# Tuning a helical minibinder against Ltp1p

The starting design is a 64-residue minibinder that lays two helices against Ltp1p from Rhizophagus irregularis.

Target sequence: MSEKINVLFVCLGNICRSPMAEAVFAHTVKKKGLESQFRIDSAGTAGFHVGASSDYRSAQTCKQYGIIIDHYARQVVTQDFGEFDYILCMDKSNLADLKDIQPKGSKAINILIFKLNYLVNMIPKENI

Starting binder: DEEEEIAELEELQEEIDRLLDLANAEEDPDDQFNGPLTVMDTTVERMLEIREAARERRARRARQ

Folding the sequences together gives this model.
């Protein structure tokens, strides 16, 4: 059985934290030889940056470690709650926003806080 | 069993929190990606274990 594990990383604007987390997670999965077992994406709780490429500094930081961010910002949609096995947000504000978006009857327990503060210190704080 | 799934997710959250706390406390500019890579590695392994536990529960139910 080759059921995929579907993982969504979420932050506010989907240009810094969540695309970086997505790229690092995908890199880890690839290094383990497990890319066929995972479906990985990221999204934002707000639409301010929809269609934008990832933050230049986030992309440059990842590139220094051989990790390429290739993601254009999108907003979380209600279908995401049914599609993804894990929704990993970056802070309590993201969590609150996700609970407001979450449709009635979706899995309430699949949203986890994945506070990646360590990577945030590598990026200008106004973008987090 | 939903109770087992909830417990697995709560344990995953707690493990992620512990690893991130350790990584965030260690501010080494020469090793900025090591902490996050360790957290990601462990998270991948835990998700695989949770999937295998779910498969075992389904198999156990099928034998009844």
């Amino acid at each position: 059985m080759s059921e995929k594990i579907n993982v969504l990383f979420v932050c506010l604007g989907n240009i810094c934290r969540s695309p970086m987390a997505e790229a690092v997670f995908a890199h880890t999965v690839k290094k383990k030889g497990l890319e066929s077992q995972f479906r990985i994406d990221s999204a934002g709780t707000a639409g301010f940056h929809v269609g934008a490429s990832s933050d230049y500094r986030s992309a440059q930081t990842c590139k220094q470690y051989g990790i390429i961010i290739d993601h254009y910002a999108r907003q979380v949609v209600t279908q995401d709650f049914g599609e993804f096995d894990y929704i990993l947000c970056m802070d309590k504000s993201n969590l609150a926003d996700l609970k407001d978006i979450q449709p009635k009857g979706s899995k309430a327990i699949n949203i986890l806080i994945f506070k990646l503060n360590y990577l945030v210190n590598m990026i200008p704080k106004e973008n987090i | 069993d939903e109770e087992e799934e909830i417990a697995e997710l709560e344990e995953l959250q707690e493990e992620i929190d512990r690893l991130l706390d350790l990584a965030n406390a260690e501010e080494d500019p020469d090793d900025q990606f090591n902490g996050p890579l360790t957290v990601m590695d462990t998270t991948v392994e835990r998700m695989l274990e949770i999937r295998e536990a779910a498969r075992e529960r389904r198999a156990r139910r099928a034998r009844q």

The binder's first helix follows the target stretch from I109 to N117, with binder Q13 hydrogen bonding to the backbone of target I113. The second helix sets M40, V44 and M47 against a hydrophobic surface around target F25, while its D41 and E45 form salt bridges with target K32.

Every structure and binding outcome here is computed, not measured. Each candidate is made from the best design so far, called the reference, and compared with it.

## Q32->M and L37->Q

In the second helix, Q32 only grazes target Y118 and M122, and L37 brushes target V24, H27 and T28. The pair is predicted to be neutral, so the reference stays. Binder M32 settles against target M122 and Q37 skims target K31, but binder D41 loses its salt bridge. Small gains and losses may cancel.

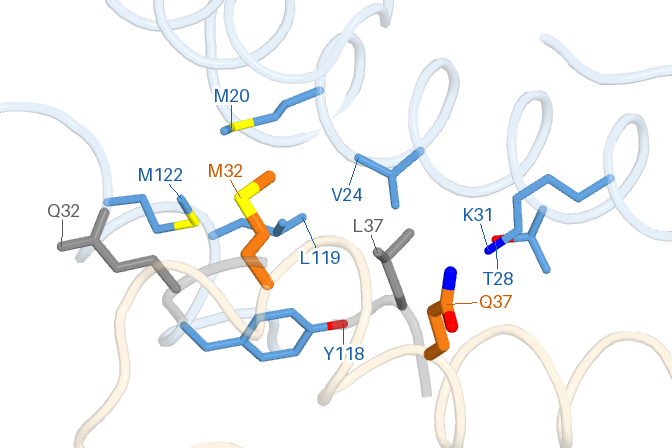
Q32->M and L37->Q near target M122 and K31, with old side chains gray, new ones orange and target residues blue. Dashes in these pictures mark polar contacts in a single prediction; only those that persist from model to model count as bonds in the text.

## L20->K and R55->K

Binder L20 rests against target K115 and L116, while R55 hardly reaches the target's N-terminus. These mutations are predicted to be strongly deleterious, and the candidate has no reliable placement. Replacing a hydrophobic contact with a positive charge beside target K115 is a plausible cause, though neither mutation is tested alone.

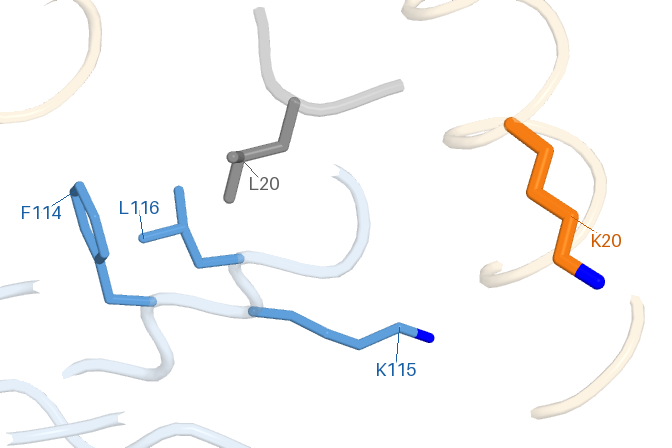
L20->K overlaid on the reference pose, beside target F114, K115 and L116.

## Q13->E and R58->L

Binder Q13 contacts target L112 and bonds to the I113 backbone; binder R58 just brushes target M1. The prediction is strongly deleterious, with no dependable binding geometry. Glutamate lacks glutamine's hydrogen bond donor, which could spoil the backbone interaction, although R58->L may contribute.

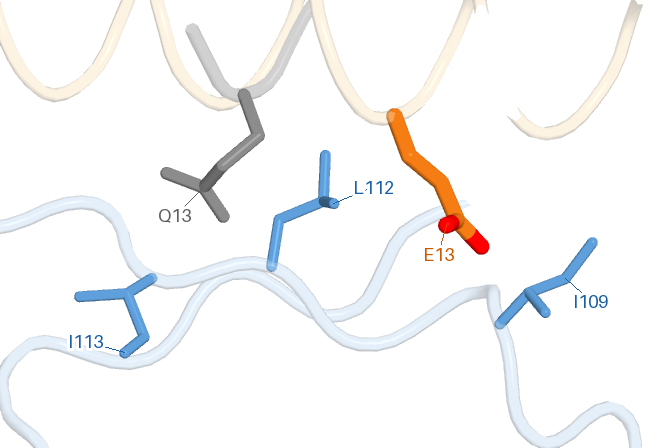
Q13->E overlaid on the reference pose, near target L112 and I113.

## F33->I and D41->E

Binder F33 sits among target V24, Y65, I67 and M122, and D41 pairs with target K32. This candidate is predicted to be beneficial and becomes the reference. Binder I33 keeps those neighbors except V24, and E41 retains the salt bridge. A smaller hydrophobe or a longer acid may fit more comfortably, but the contacts do not explain the gain.

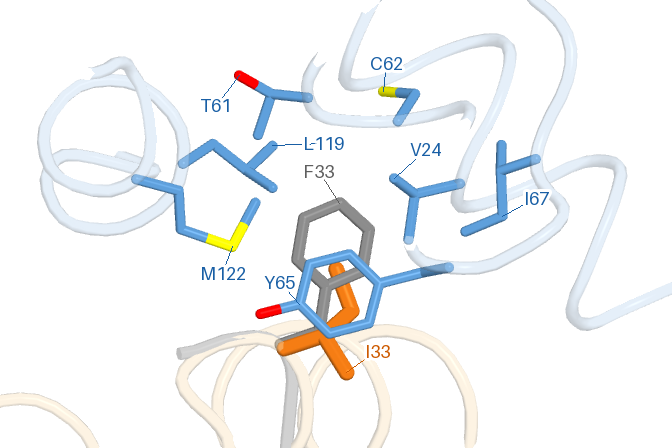
F33->I among target V24, Y65, I67 and M122.

## L9->I

In the first helix, L9 lies against target Y86 and I109. Isoleucine is predicted to be neutral and is not kept. It holds target Y86 and trades I109 for L112, apparently an even exchange of hydrophobic contacts.

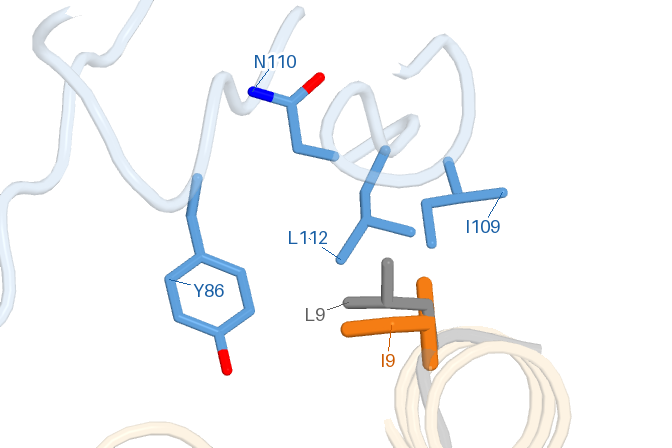
L9->I beside target Y86, I109 and L112.

## E5->P and D17->L

Binder E5 forms a salt bridge with target K107, while D17 makes only glancing contact with target I113. Together the mutations are predicted to be strongly deleterious. Binder P5 has no consistent partner and L17 stays peripheral. Binder L9 also loses target Y86, and Q13 loses its backbone hydrogen bond. Proline may disturb the first helix and shift its seating.

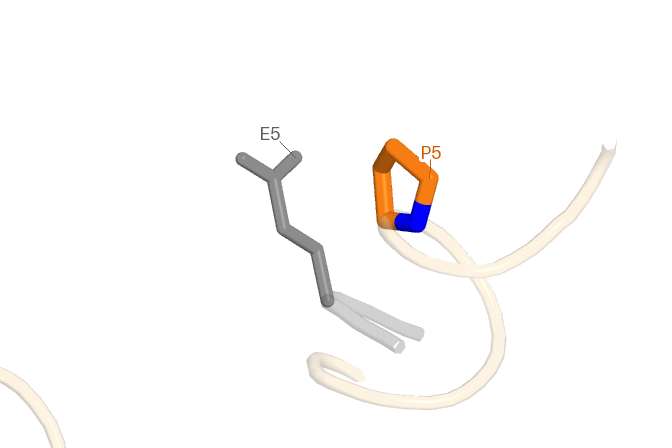
E5->P with the old binder overlaid on the new pose and no target residue close enough to draw.

## A23->F and E41->R

Binder A23 touches target Y118, and E41 pairs with target K32. The predicted effect is strongly deleterious, leaving no trustworthy pose to inspect. Phenylalanine might crowd target Y118, while arginine would put like charges together at K32. Either could be responsible.

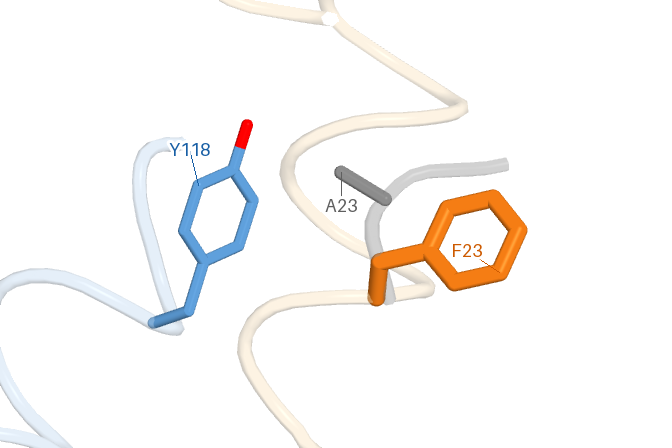
A23->F overlaid on the reference pose, next to target Y118.

## E5->Y and I33->M

Binder E5 pairs with target K107, and I33 contacts target Y65, I67 and M122. The combination is predicted to be beneficial, and both mutations enter the reference. Binder Y5 leans on target I109, while binder E2 takes over the salt bridge. Flexible M33 adds target V24 to its neighbors. Extra hydrophobic contact with the charge pair preserved probably helps, though the credit cannot be divided.

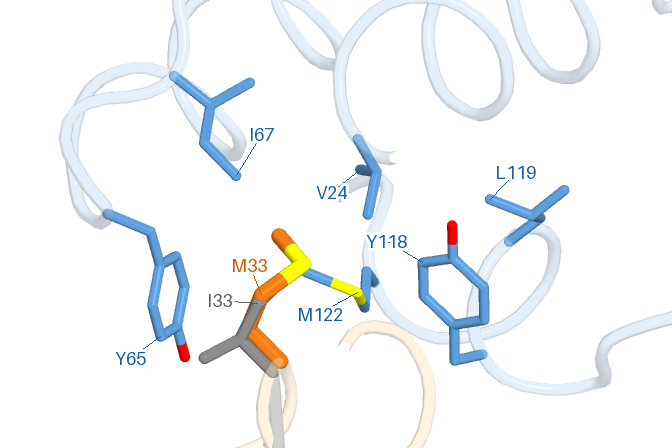
I33->M among target V24, Y65, I67 and M122.

## P36->L

P36 sits early in the binder's second helix, touching target Y118. Leucine here is predicted to be strongly beneficial, giving a new reference.

Binder L36 reaches target V24, F114 and L116. Nearby, binder N24 gains a hydrogen bond to the target K115 backbone, and binder D30 gains one to target Y65. Binder Q32 leaves target Y65 and M122 for Y118, and M33 gives up target I67. Because this mutation comes alone, the gain belongs to it. Leucine likely fills the hydrophobic patch better, and it restores a backbone NH that may steady the helix.

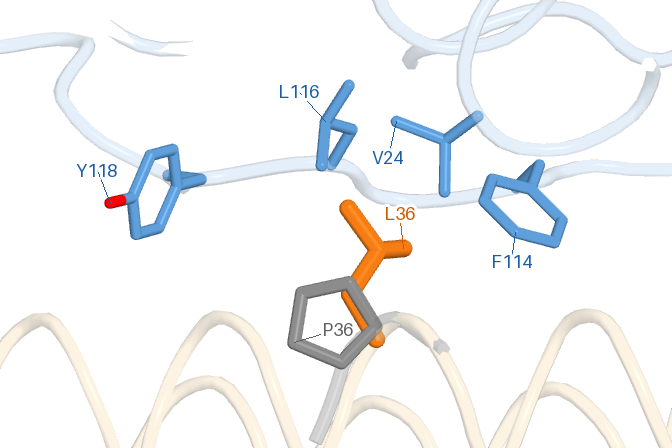
P36->L near target V24, F114, L116 and Y118.

## Q13->M and M40->L

Binder Q13 bonds to the target I113 backbone, while M40 nestles among target F9, A21, V24, F25, T28 and F114. This pair is predicted to be strongly deleterious. Binder M13 still touches target L112 but loses the hydrogen bond, and L40 falls short of target F9 and A21. Both the missing polar group and leucine's shorter, branched shape could matter.

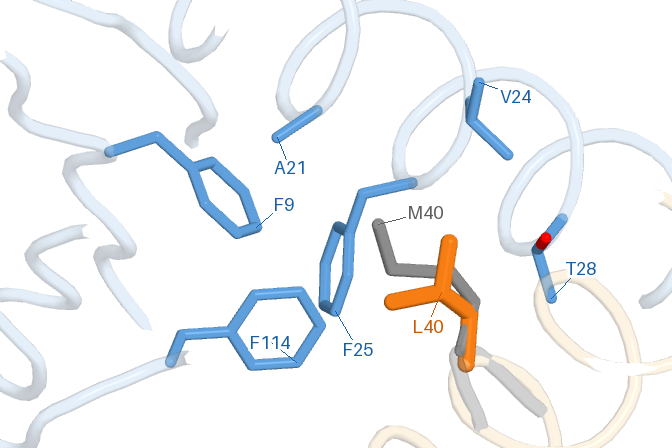
M40->L among target F9, A21, F25 and F114.

## L48->M

Binder L48 meets target F38. Methionine is predicted to be neutral, leaving the reference unchanged. It keeps F38 and extends to target L34 and Q37, while binder Q32 and M33 lose target Y118. A wider reach at this position seems to bring no net advantage.

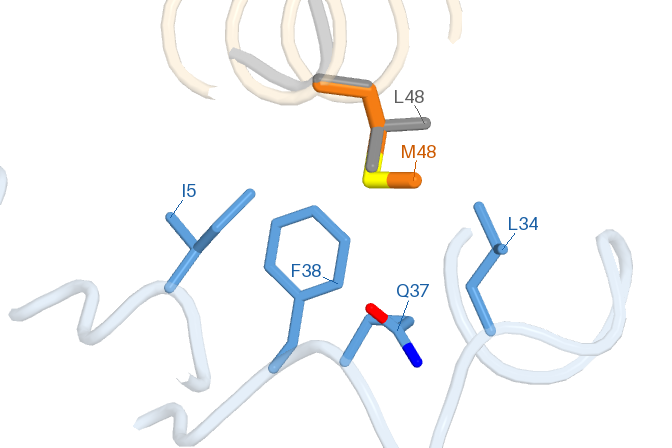
L48->M beside target L34, Q37 and F38.

## V39->F and L48->F

Binder V39 and L48 contact target F114 and F38, respectively. Installing both phenylalanines is predicted to be strongly deleterious. Binder F39 keeps its partner, but F48 trades target F38 for Q37. Binder L36 also loses target F114, and M47 loses target I5, suggesting that the bulky rings displace well-seated neighbors.

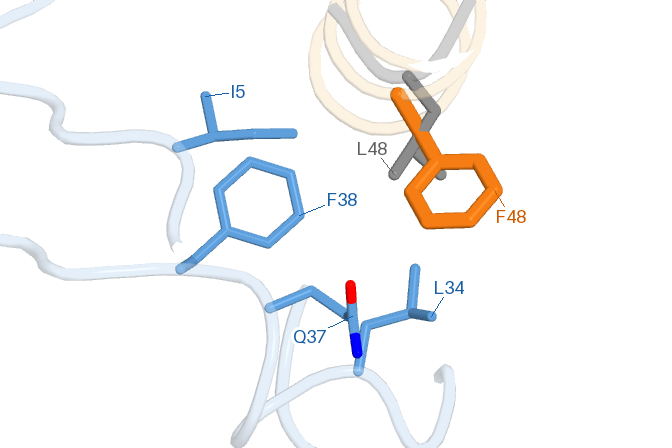
L48->F near target I5, Q37 and F38.

## L9->M and E45->D

Binder L9 touches target Y86 and I109, and E45 pairs with target K32. The prediction is neutral, and neither mutation is retained. Binder M9 keeps only target Y86, while D45 preserves the salt bridge. Both sites appear to tolerate similar chemistry in a different shape.

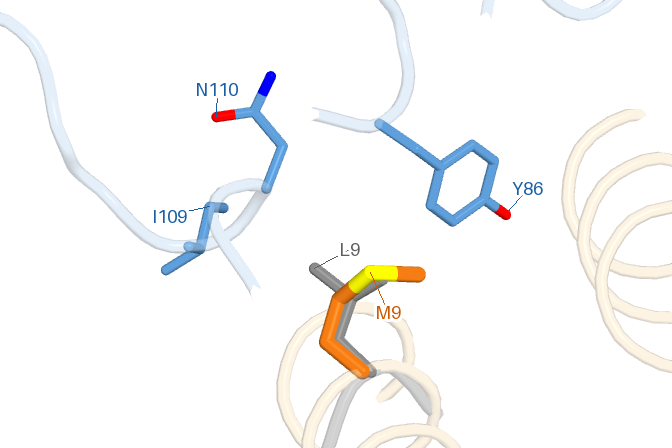
L9->M near target Y86 and I109.

## V39->P and R51->M

Binder V39 lies against target F114. Binder R51 contacts target I5 and hydrogen bonds to target Q37 and the E3 backbone. The candidate is predicted to be strongly deleterious. Binder P39 makes no lasting contact, and M51 touches target I5, D85 and Y86 without arginine's hydrogen bonds. A proline-distorted helix, the lost polar anchor, or both may account for this.

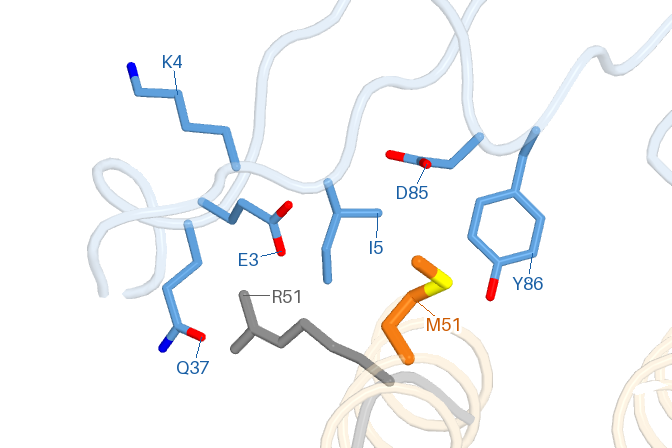
R51->M near target E3, I5, Q37 and Y86.

## Q13->F and R51->N

Binder Q13 bonds to the target backbone at I113, and R51 bonds to target E3 and Q37. Replacing both is predicted to be deleterious. Binder F13 lies against target N110 and L112, and N51 keeps target I5, but those hydrogen bonds disappear. Phenylalanine cannot make them, and asparagine is probably too short.

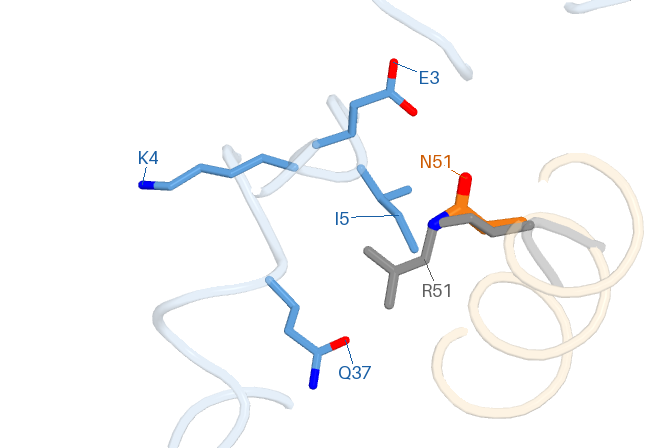
R51->N near target E3, I5 and Q37.

## N24->D and E41->D

Binder N24 hydrogen bonds with the target loop at K115 and N117, while E41 pairs with target K32. These mutations are predicted to be neutral and are left behind. Binder D24 bonds to target N117 but not K115, and D41 maintains the salt bridge. The surviving polar contacts seem sufficient.

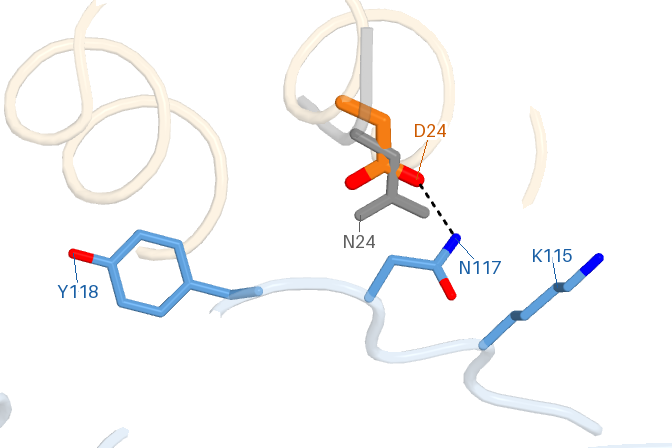
N24->D beside target K115 and N117.

## N24->R

The same binder N24, bonded to target K115 and N117, now changes alone. Arginine is predicted to be neutral, so asparagine stays. Binder R24 keeps the bond to the target K115 backbone and exchanges N117 for Y118 and L119. This end of the helix apparently accommodates either charge.

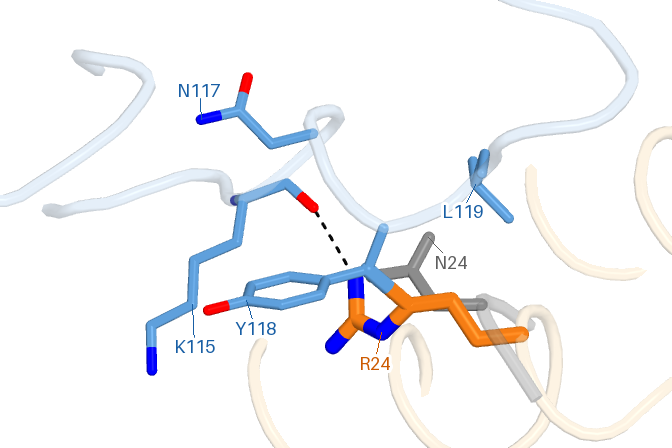
N24->R near target K115, Y118 and L119.

## L9->F and E45->I

Binder L9 contacts target Y86 and I109, and E45 forms a salt bridge with target K32. The predicted result is neutral, and the reference holds. Binder F9 adds target N110, but binder Y5 loses target I109, and I45 only skims target K32. The lost salt bridge may be dispensable while binder E41 remains.

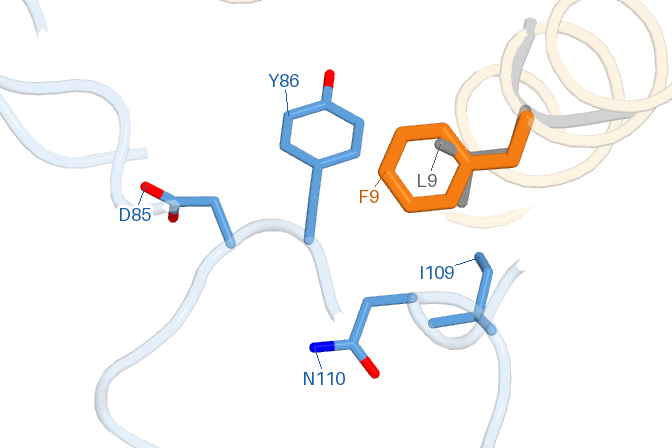
L9->F beside target Y86, I109 and N110.

## L36->A and L48->A

Binder L36 contacts target V24, F114 and L116, and L48 meets target F38. Trimming both is predicted to be strongly deleterious. Binder A36 touches only target Y118, A48 scarcely reaches target I5 and F38, and R51 loses its bond to target Q37. The methyl groups likely leave hydrophobic surface uncovered, consistent with the earlier gain from L36.

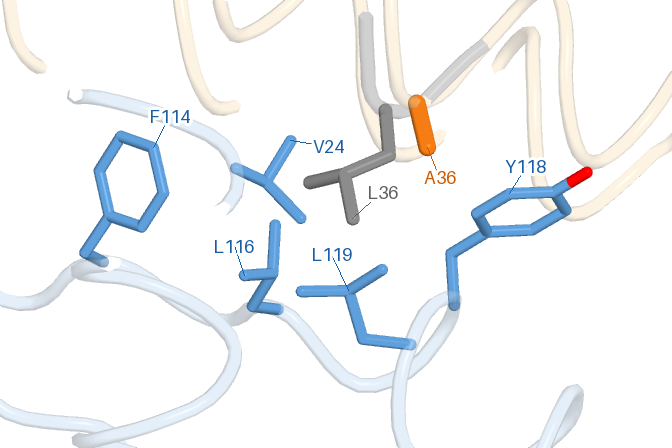
L36->A near target V24, F114, L116 and Y118.

## The resulting design

The best design is the reference established by P36->L. It carries E5->Y, F33->M (by way of isoleucine), P36->L and D41->E. Together these are predicted to be strongly beneficial relative to the start, with a confidently modelled interface.

Final binder: DEEEYIAELEELQEEIDRLLDLANAEEDPDDQMNGLLTVMETTVERMLEIREAARERRARRARQ

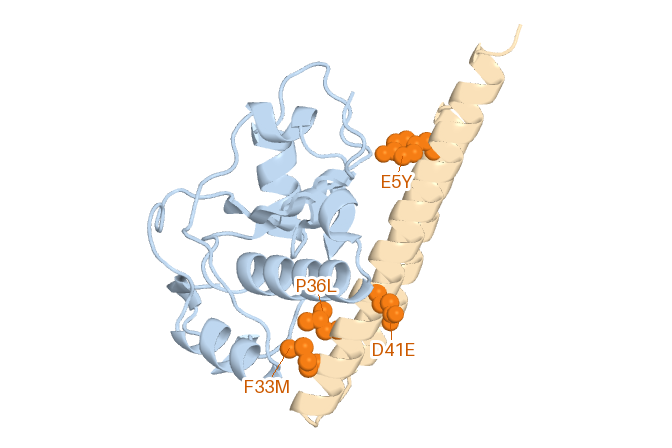
The final complex, with the target pale blue, the binder pale orange and side chains that differ from the start as orange spheres.

## What Ltp1p wants from a binder

The predictions favor a hydrophobic face of medium-sized side chains on the second helix. The clearest evidence is for binder L36 against target V24, F114 and L116. Binder V39, M40, V44 and M47 continue that face toward target F25 and F38, although V44 and M47 are never varied. Leucine or methionine suits position 48, and methionine at 33 and tyrosine at 5 are favored as a pair.

Around this core, the models favor hydrogen bonds from binder Q13 and R51 to the target backbone. Every candidate replacing either fares worse, though each carries a second mutation. An acid at binder position 41 suits target K32. Binder position 9 accepts several hydrophobes, 24 accepts varied polar residues, and 45 appears able to give up its charge.

The changes to avoid are all inferred from paired mutations: proline at binder positions 5 or 39, positive charge at 20 or 41, aromatic bulk at 23, 39 or 48, and shorter side chains at 36, 40 or 48.